The target was the bacterial iron-sulfur cluster assembly protein CyaY.

Target sequence: MEEKEFRSVADDTLFKLLERLDEIELDDADVELADGVLTVEFEDGKKLIVSRQSAASQLWLAEPGGGWHFDHSDGIWICDKRGTDLIEDLARLITEKTGVHVKLRHDS

Starting nanobody binder, numbered sequentially along the chain: QVQLQESGGGLVQAGGSLRLSCAASGNISSDILVGWYRQAPGKEREFVAGILTKAKAYADSVKGRFTISRDNAKNTVYLQMNSLKPEDTAVYYCAALNLRSNRYYWGQGTQVTVSS

This is the structural model for those sequences.
Amino acid sequence: MEEKEFRSVADDTLFKLLERLDEIELDDADVELADGVLTVEFEDGKKLIVSRQSAASQLWLAEPGGGWHFDHSDGIWICDKRGTDLIEDLARLITEKTGVHVKLRHDS
Amino acid sequence: QVQLQESGGGLVQAGGSLRLSCAASGNISSDILVGWYRQAPGKEREFVAGILTKAKAYADSVKGRFTISRDNAKNTVYLQMNSLKPEDTAVYYCAALNLRSNRYYWGQGTQVTVSS
């Protein structure tokens, strides 16, 4: 994948996540996107971070317990070690942190 | 239809602060990103910051110095600009972007000049 194409797809993914996170209105969390870095910061100062990594053509998810790398495949982002979906992984981590079930994928 | 009116521009010394306001009229939904773009002479218009309902987006060059916020009762978006640099000198435009249609609505612009 060319760098321009990767950046377009990655930034679109991050912006859709920003929009969806805003729509569900997480209590006691701040959501920000800055130049390819999406941050969800909770009241206790802990963060979930999804970042564009152009050199690797990946999105990276950083959580307090570790970091995970995702490859783009046919409109989805798949973890290169676990085979899990980025959107579902992020939703699970937020659900675990807040105790409230969240869904980040639109009904389809 | 969205109509936008900026205010708060001016001349300020480097290291100073300004607060820009963008009053919006019309229907603003959660699908509309309201924010700020800027254009320096001889350069293309560039994104600065934007806000949805609560979620915020910033250009890397302004993160940590600029803060975007919204007052829903006044239908107004604010850009607090701290630690201003001469490189921040530009015409600042308020913009509303409909995320479904990718349609932009633009304000008239307000000049910000940062002297060294």
């Amino acid at each position: 994948m060319e760098e321009k194409e990767f950046r377009s797809v990655a930034d679109d993914t991050l912006f859709k996540l920003l929009e969806r996170l805003d729509e569900i209105e997480l209590d006691d969390a701040d959501v920000e996107l800055a130049d390819g870095v999406l941050t969800v910061e909770f009241e206790d100062g802990k963060k979930l971070i999804v970042s564009r990594q152009s050199a690797a053509s990946q999105l990276w998810l950083a959580e307090p317990g570790g970091g995970w790398h995702f490859d783009h495949s046919d409109g989805i982002w798949i973890c290169d070690k676990r085979g899990t979906d980025l959107i579902e992984d992020l939703a699970r981590l937020i659900t675990e942190k807040t105790g409230v079930h969240v869904k980040l994928r639109h009904d389809s | 239809q969205v109509q936008l009116q900026e205010s708060g521009g001016g001349l300020v010394q480097a290291g100073g602060s300004l607060r820009l306001s963008c009053a919006a009229s019309g229907n603003i939904s959660s699908d509309i990103l309201v924010g700020w773009y800027r254009q320096a002479p001889g350069k293309e218009r560039e994104f600065v910051a934007g806000i949805l309902t609560k979620a915020k987006a910033y250009a890397d060059s302004v993160k940590g110095r600029f803060t975007i916020s919204r007052d829903n009762a006044k239908n107004t978006v604010y850009l607090q600009m701290n630690s201003l640099k001469p490189e921040d000198t530009a015409v600042y435009y308020c913009a509303a972007l409909n995320l479904r249609s990718n349609r932009y609505y633009w304000g008239q612009g307000t000049q910000v000049t940062v002297s060294s």

All structures and binding outcomes below were computed, and none was measured.

## Step 1: K56Y

K56Y was a predicted loss for binding. In the parent, the best design so far, K56 in CDR2 formed backbone hydrogen bonds with target strand residues V31 and L33. The variant could not be placed reliably on the target. Tyrosine retains those backbone groups, so the cause may have been its bulk or the loss of positive charge near target D30 and E32.

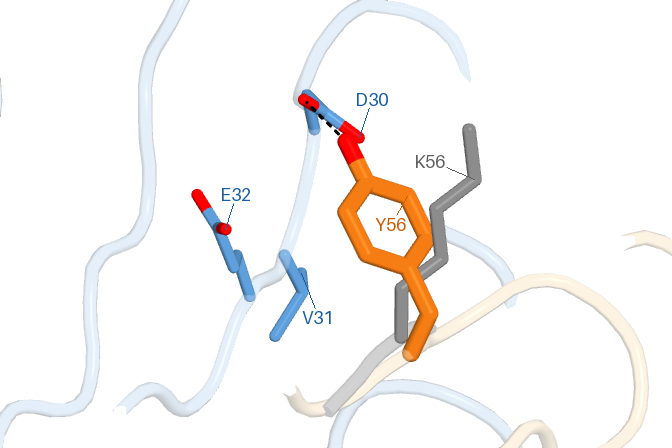
K56Y beside target D30, V31 and E32, with the old side chain in gray, the new one in orange and target residues in blue. The close-ups each come from a single predicted structure, whose polar contacts are dashed; the text counts only contacts that most of the models share.

## Step 2: L33Y

Applied to the binder's CDR1, L33Y was predicted to be detrimental. The leucine had rested against F15 on the target helix, whereas the tyrosine variant had no dependable bound structure. A rigid, polar-tipped ring may have fitted this hydrophobic contact poorly.

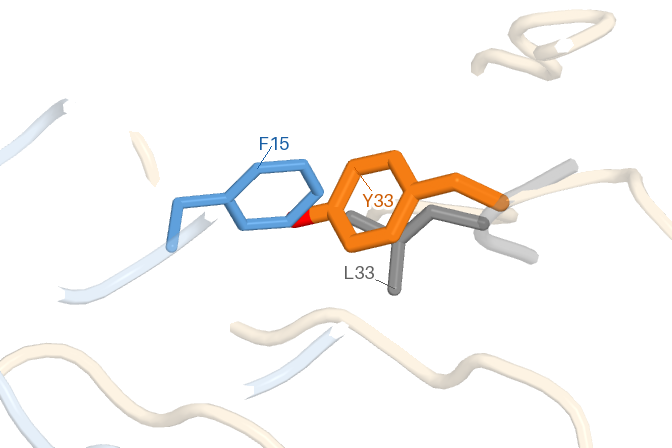
Binder change L33Y with target F15.

## Step 3: A55M

With A55M, the binder was expected to bind more loosely. A55 in CDR2 sat against target L18, D22 and V31, between helix and strand, and its backbone hydrogen-bonded to D22. The variant's placement was uncertain, probably because methionine needed more room than this site offered.

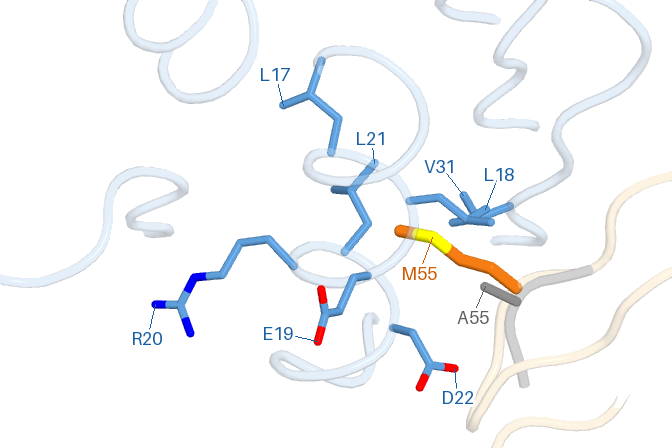
A55M laid onto the parent's pose, with target L18, D22, V31 and neighboring helix residues.

## Step 4: T53K

In silico, T53K raised affinity. T53 in CDR2 had hydrogen-bonded to target D22 through both backbone and side chain. K53 kept the backbone bond, lay along target D22 and E25, hydrogen-bonded to the backbone of E23 and formed a salt bridge with E25. A long, positive side chain appeared well suited to this acidic end of the helix. The variant became the parent.

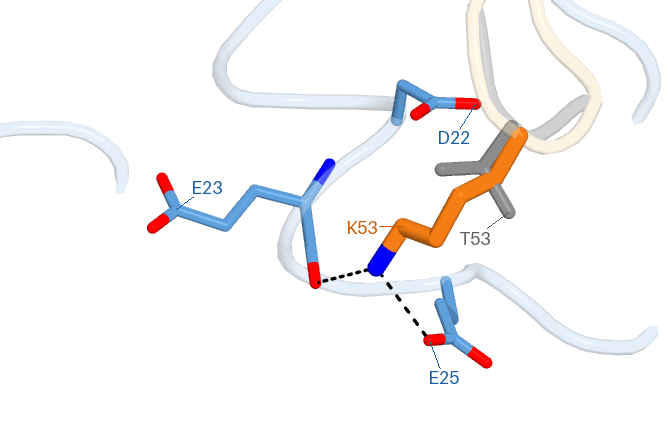
T53K with target D22, E23 and E25.

## Step 5: L52P+A57I

L52P+A57I amounted to a loss in predicted binding. Within CDR2, L52 had covered target L18, E19 and D22, while A57 only grazed target L18 and L33. No trustworthy complex emerged for the variant. Proline could have removed helix packing and distorted the loop, but this step did not separate the two changes.

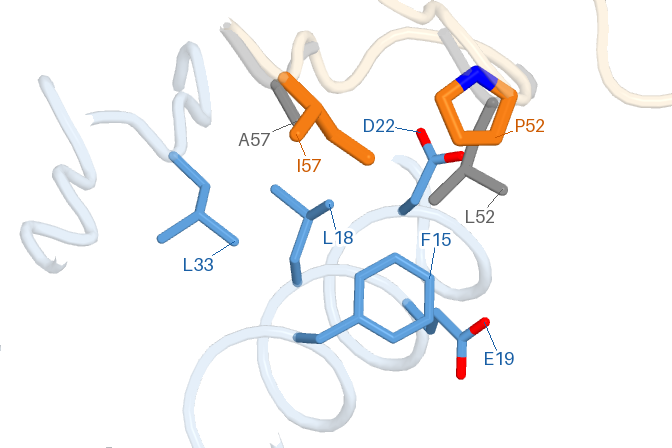
L52P+A57I with target F15, L18, E19, D22 and L33.

## Step 6: L99F

L99F, in CDR3, was predicted to harm binding. L99 had leaned on target F15 and E19, and the phenylalanine variant did not settle into a reliable position. Although both side chains are hydrophobic, the larger, flat ring may have matched the helix surface less well.

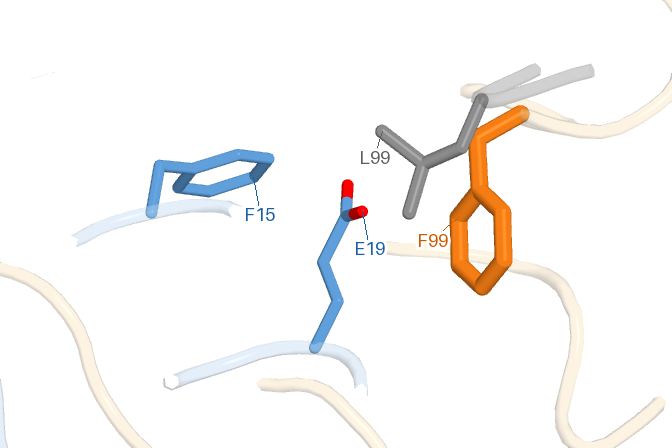
L99F with target F15 and E19.

## Step 7: L52P

With L52P alone, the modelled binder bound much more loosely. The leucine's contacts with target L18, E19 and D22 gave way to an uncertain binding geometry. Proline is shorter and restricts the backbone, and either property could have disturbed CDR2. This change was sufficient to explain the loss in step 5, leaving the effect of A57I unresolved.

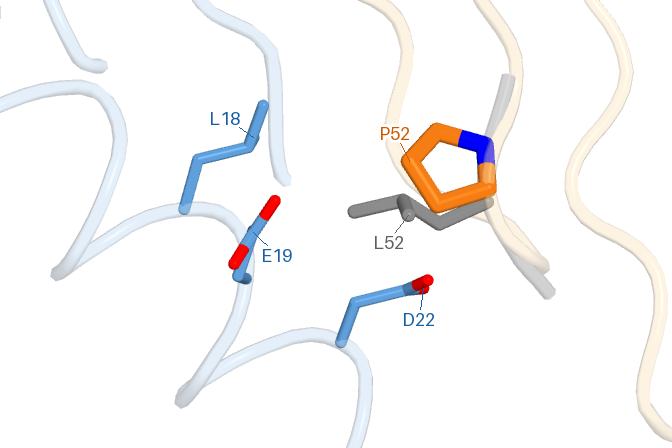
L52P with target L18, E19 and D22.

## Step 8: Y58S

Y58S sharply lowered computed affinity. Y58 in CDR2 had made a backbone hydrogen bond with target L33, and the variant could not be positioned with confidence. Serine can form the same bond, so that contact did not explain the result. The ring may have supported the pairing with the target strand.

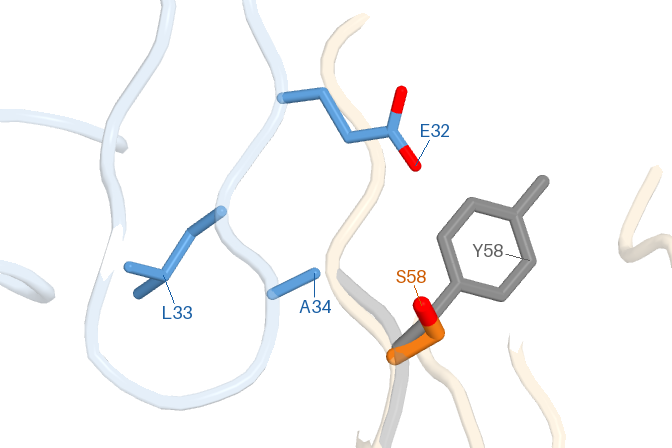
Y58S with target E32, L33 and A34.

## Step 9: L33I+K53T

L33I+K53T was a large predicted loss, and the complex became poorly defined. Returning to threonine removed the lysine that reached target E23 and E25, undoing step 4. Isoleucine, which branches close to the backbone, may also have altered the contact between binder position 33 and target F15. Its share of the loss was not isolated.

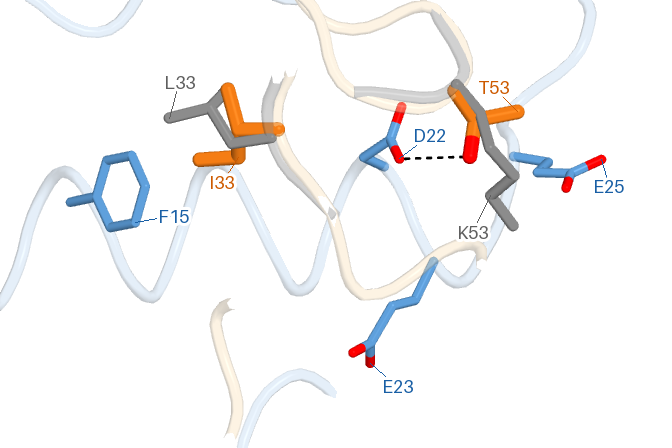
Binder changes L33I+K53T with target F15, D22, E23 and E25.

## Step 10: L52G

L52G was predicted to be highly detrimental. Glycine removed the side chain that had lain across target L18, E19 and D22, and no credible bound arrangement remained. Since both flexible glycine and rigid proline fared badly, the missing leucine packing was a likely common cause.

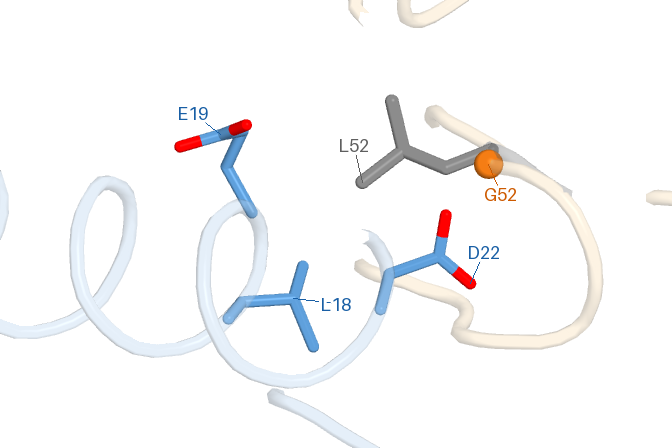
L52G with target L18, E19 and D22.

## Step 11: A57F

Once A57F was introduced, the binder was expected to bind more tightly. Alanine had scarcely reached target L18 and L33, whereas phenylalanine packed against target F15 and L33. The ring probably filled unused space on the hydrophobic surface between helix and strand. The gain came even though binder L99 lost its contacts with target F15 and E19, and A57F was carried forward.

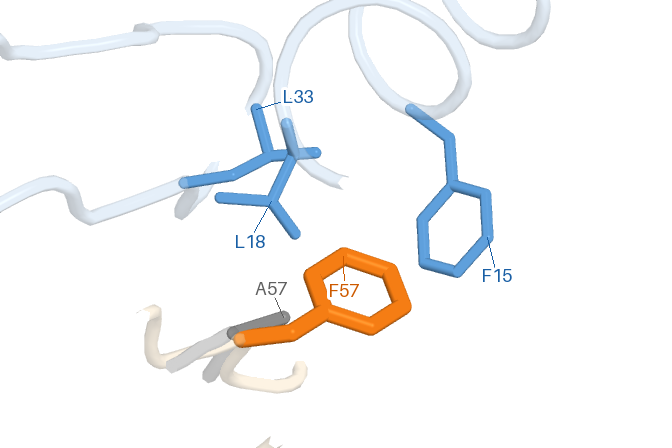
A57F with target F15, L18 and L33.

## Step 12: K56Y+Y58K

In silico, K56Y+Y58K greatly reduced affinity. Both binder positions had paired with the target strand through their backbones, and Y58 now also rested on target E32 and A34. The variant had no well-supported placement. Exchanging the two residues preserved net charge, which suggested that the location of each side chain mattered. K56Y had already been unfavorable in step 1, and Y58K was not tested alone.

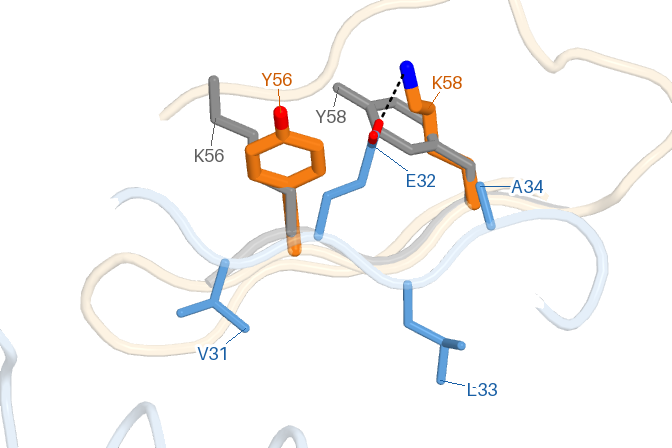
K56Y+Y58K with target V31, E32, L33 and A34.

## Step 13: S101G

S101G counted as a loss for predicted binding. Neither serine nor glycine at this CDR3 position touched the target consistently, so the contacts offered no explanation. Greater loop flexibility was one possibility.

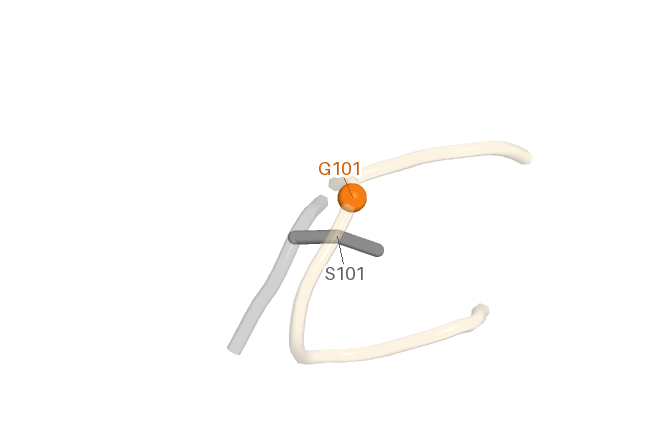
S101G, with no target residue close enough to be drawn.

## Step 14: L33M+N102S

L33M+N102S was predicted to benefit binding. Binder L33 no longer made steady contact in this parent, but M33 reached target F15, and binder L99 regained its own contact with F15. Position 102 in CDR3 had no lasting target contact before or after. Flexible, unbranched methionine was a plausible source of the gain, although neither change was tested alone. Both were retained.

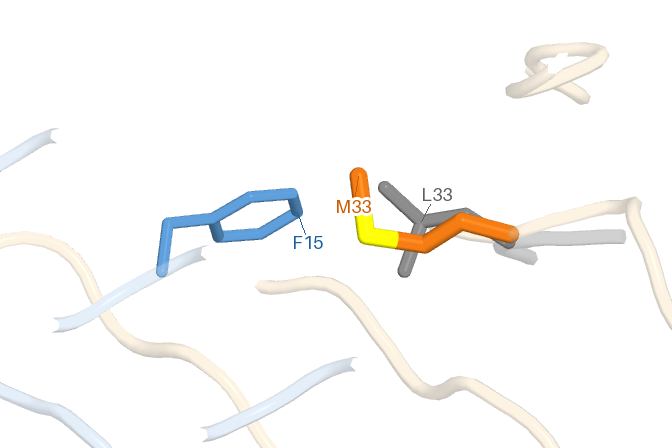
Binder change L33M with target F15.

## Step 15: K56R+F57Q

With K56R+F57Q, the binder was modelled to bind more tightly. R56 kept the backbone hydrogen bonds to target V31 and L33 and added salt bridges with D30 and E32. Arginine's broad, charged end probably spanned these acids, which lie on the same face of the strand, better than lysine did. Q57 still contacted target F15 and L33 but no longer L18, and binder L52 lost contact with target E19. This variant became the parent.

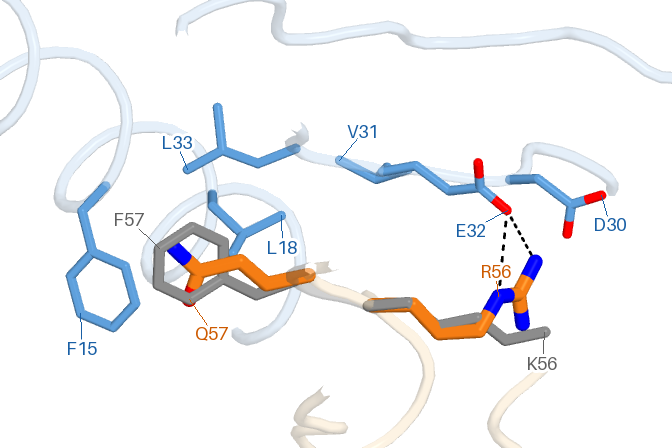
K56R+F57Q with target F15, L18 and D30 through L33.

## Step 16: Q57F

Q57F left computed affinity about the same. Phenylalanine kept the contacts with target F15 and L33 and recovered L18, while binder L52 and Y58 regained target E19 and E32, respectively. The added packing brought no clear benefit, so Q57 was kept. Because glutamine and phenylalanine performed alike alongside R56, the gain in step 15 most likely came from K56R.

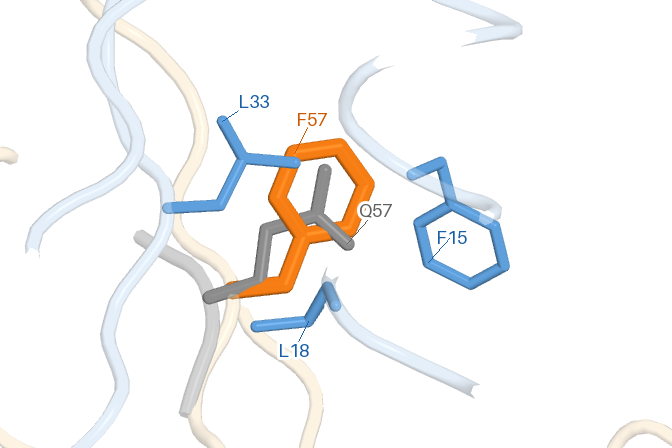
Q57F with target F15, L18 and L33.

## Step 17: L52T

L52T was a major loss for predicted binding. L52 had been packed against target L18 and D22, and the variant could not be located reliably on the target. Threonine is shorter and more polar, and, like proline and glycine, it probably failed to cover this part of the helix.

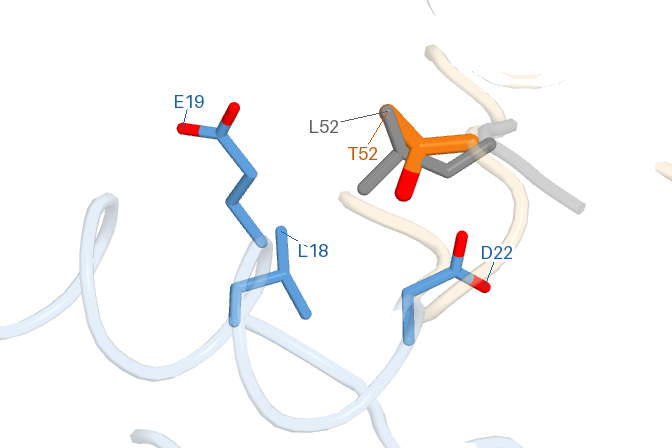
L52T laid onto the parent's pose, with target L18, E19 and D22.

## Step 18: A55Y

A55Y was predicted to be severely detrimental. Alanine had fitted among target L18, D22 and V31, with a backbone hydrogen bond to D22, whereas tyrosine yielded no convincing complex. Together with A55M, this suggested a tight recess in which larger side chains push CDR2 away from the target.

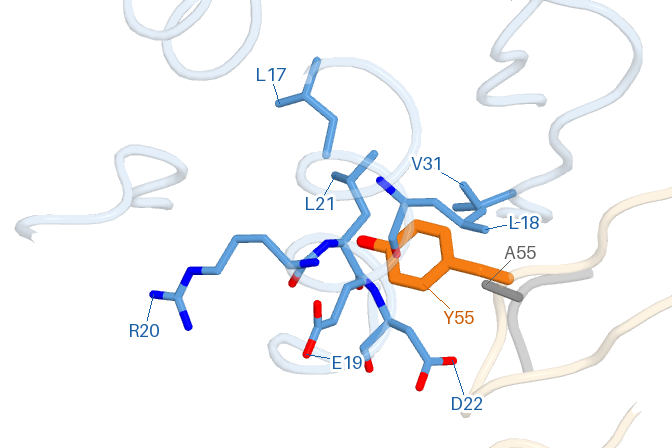
A55Y laid onto the parent's pose, with target L18, D22, V31 and neighboring helix residues.

## Final design and target preferences

The best design came from step 15 and differed from the start by L33M+T53K+K56R+A57Q+N102S. Its interface was modelled with confidence, and its predicted binding was far better than that of the starting binder.

Final sequence: QVQLQESGGGLVQAGGSLRLSCAASGNISSDIMVGWYRQAPGKEREFVAGILKKARQYADSVKGRFTISRDNAKNTVYLQMNSLKPEDTAVYYCAALNLRSSRYYWGQGTQVTVSS

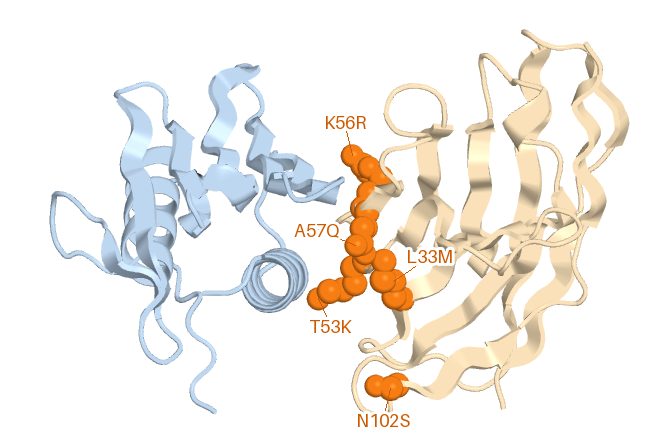
The final complex, with the target in pale blue, the binder in pale orange and side chains that differ from the start as orange spheres.

CDR2 carried most of the modelled interface. The backbones of binder residues 53 to 55 hydrogen-bonded to target D22, and those of 56 and 58 paired with the target strand at V31 and L33. Binder K54 also bonded to the backbone of target L26. In the framework, K63 touched target A34 and D60 lay near the like-charged target D35, but neither position was varied.

The predictions favored long, positive side chains facing the target's acids: lysine at binder position 53 for E25, and arginine at 56 for D30 and E32. Between these they favored a close fit, with leucine at 52 against the helix and a small alanine at 55. Position 57 benefited from reaching target F15 and L33, which glutamine and phenylalanine did about equally well. The preferred design also had M33 and L99 against target F15, though methionine was only assessed together with N102S, and it kept tyrosine at 58 along the strand.

The predictions argued against shortening binder L52, enlarging A55, and replacing Y58 with serine. They also disfavored the aromatic replacements tried at 33, 56 and 99, and glycine at 101 despite its lack of steady target contact.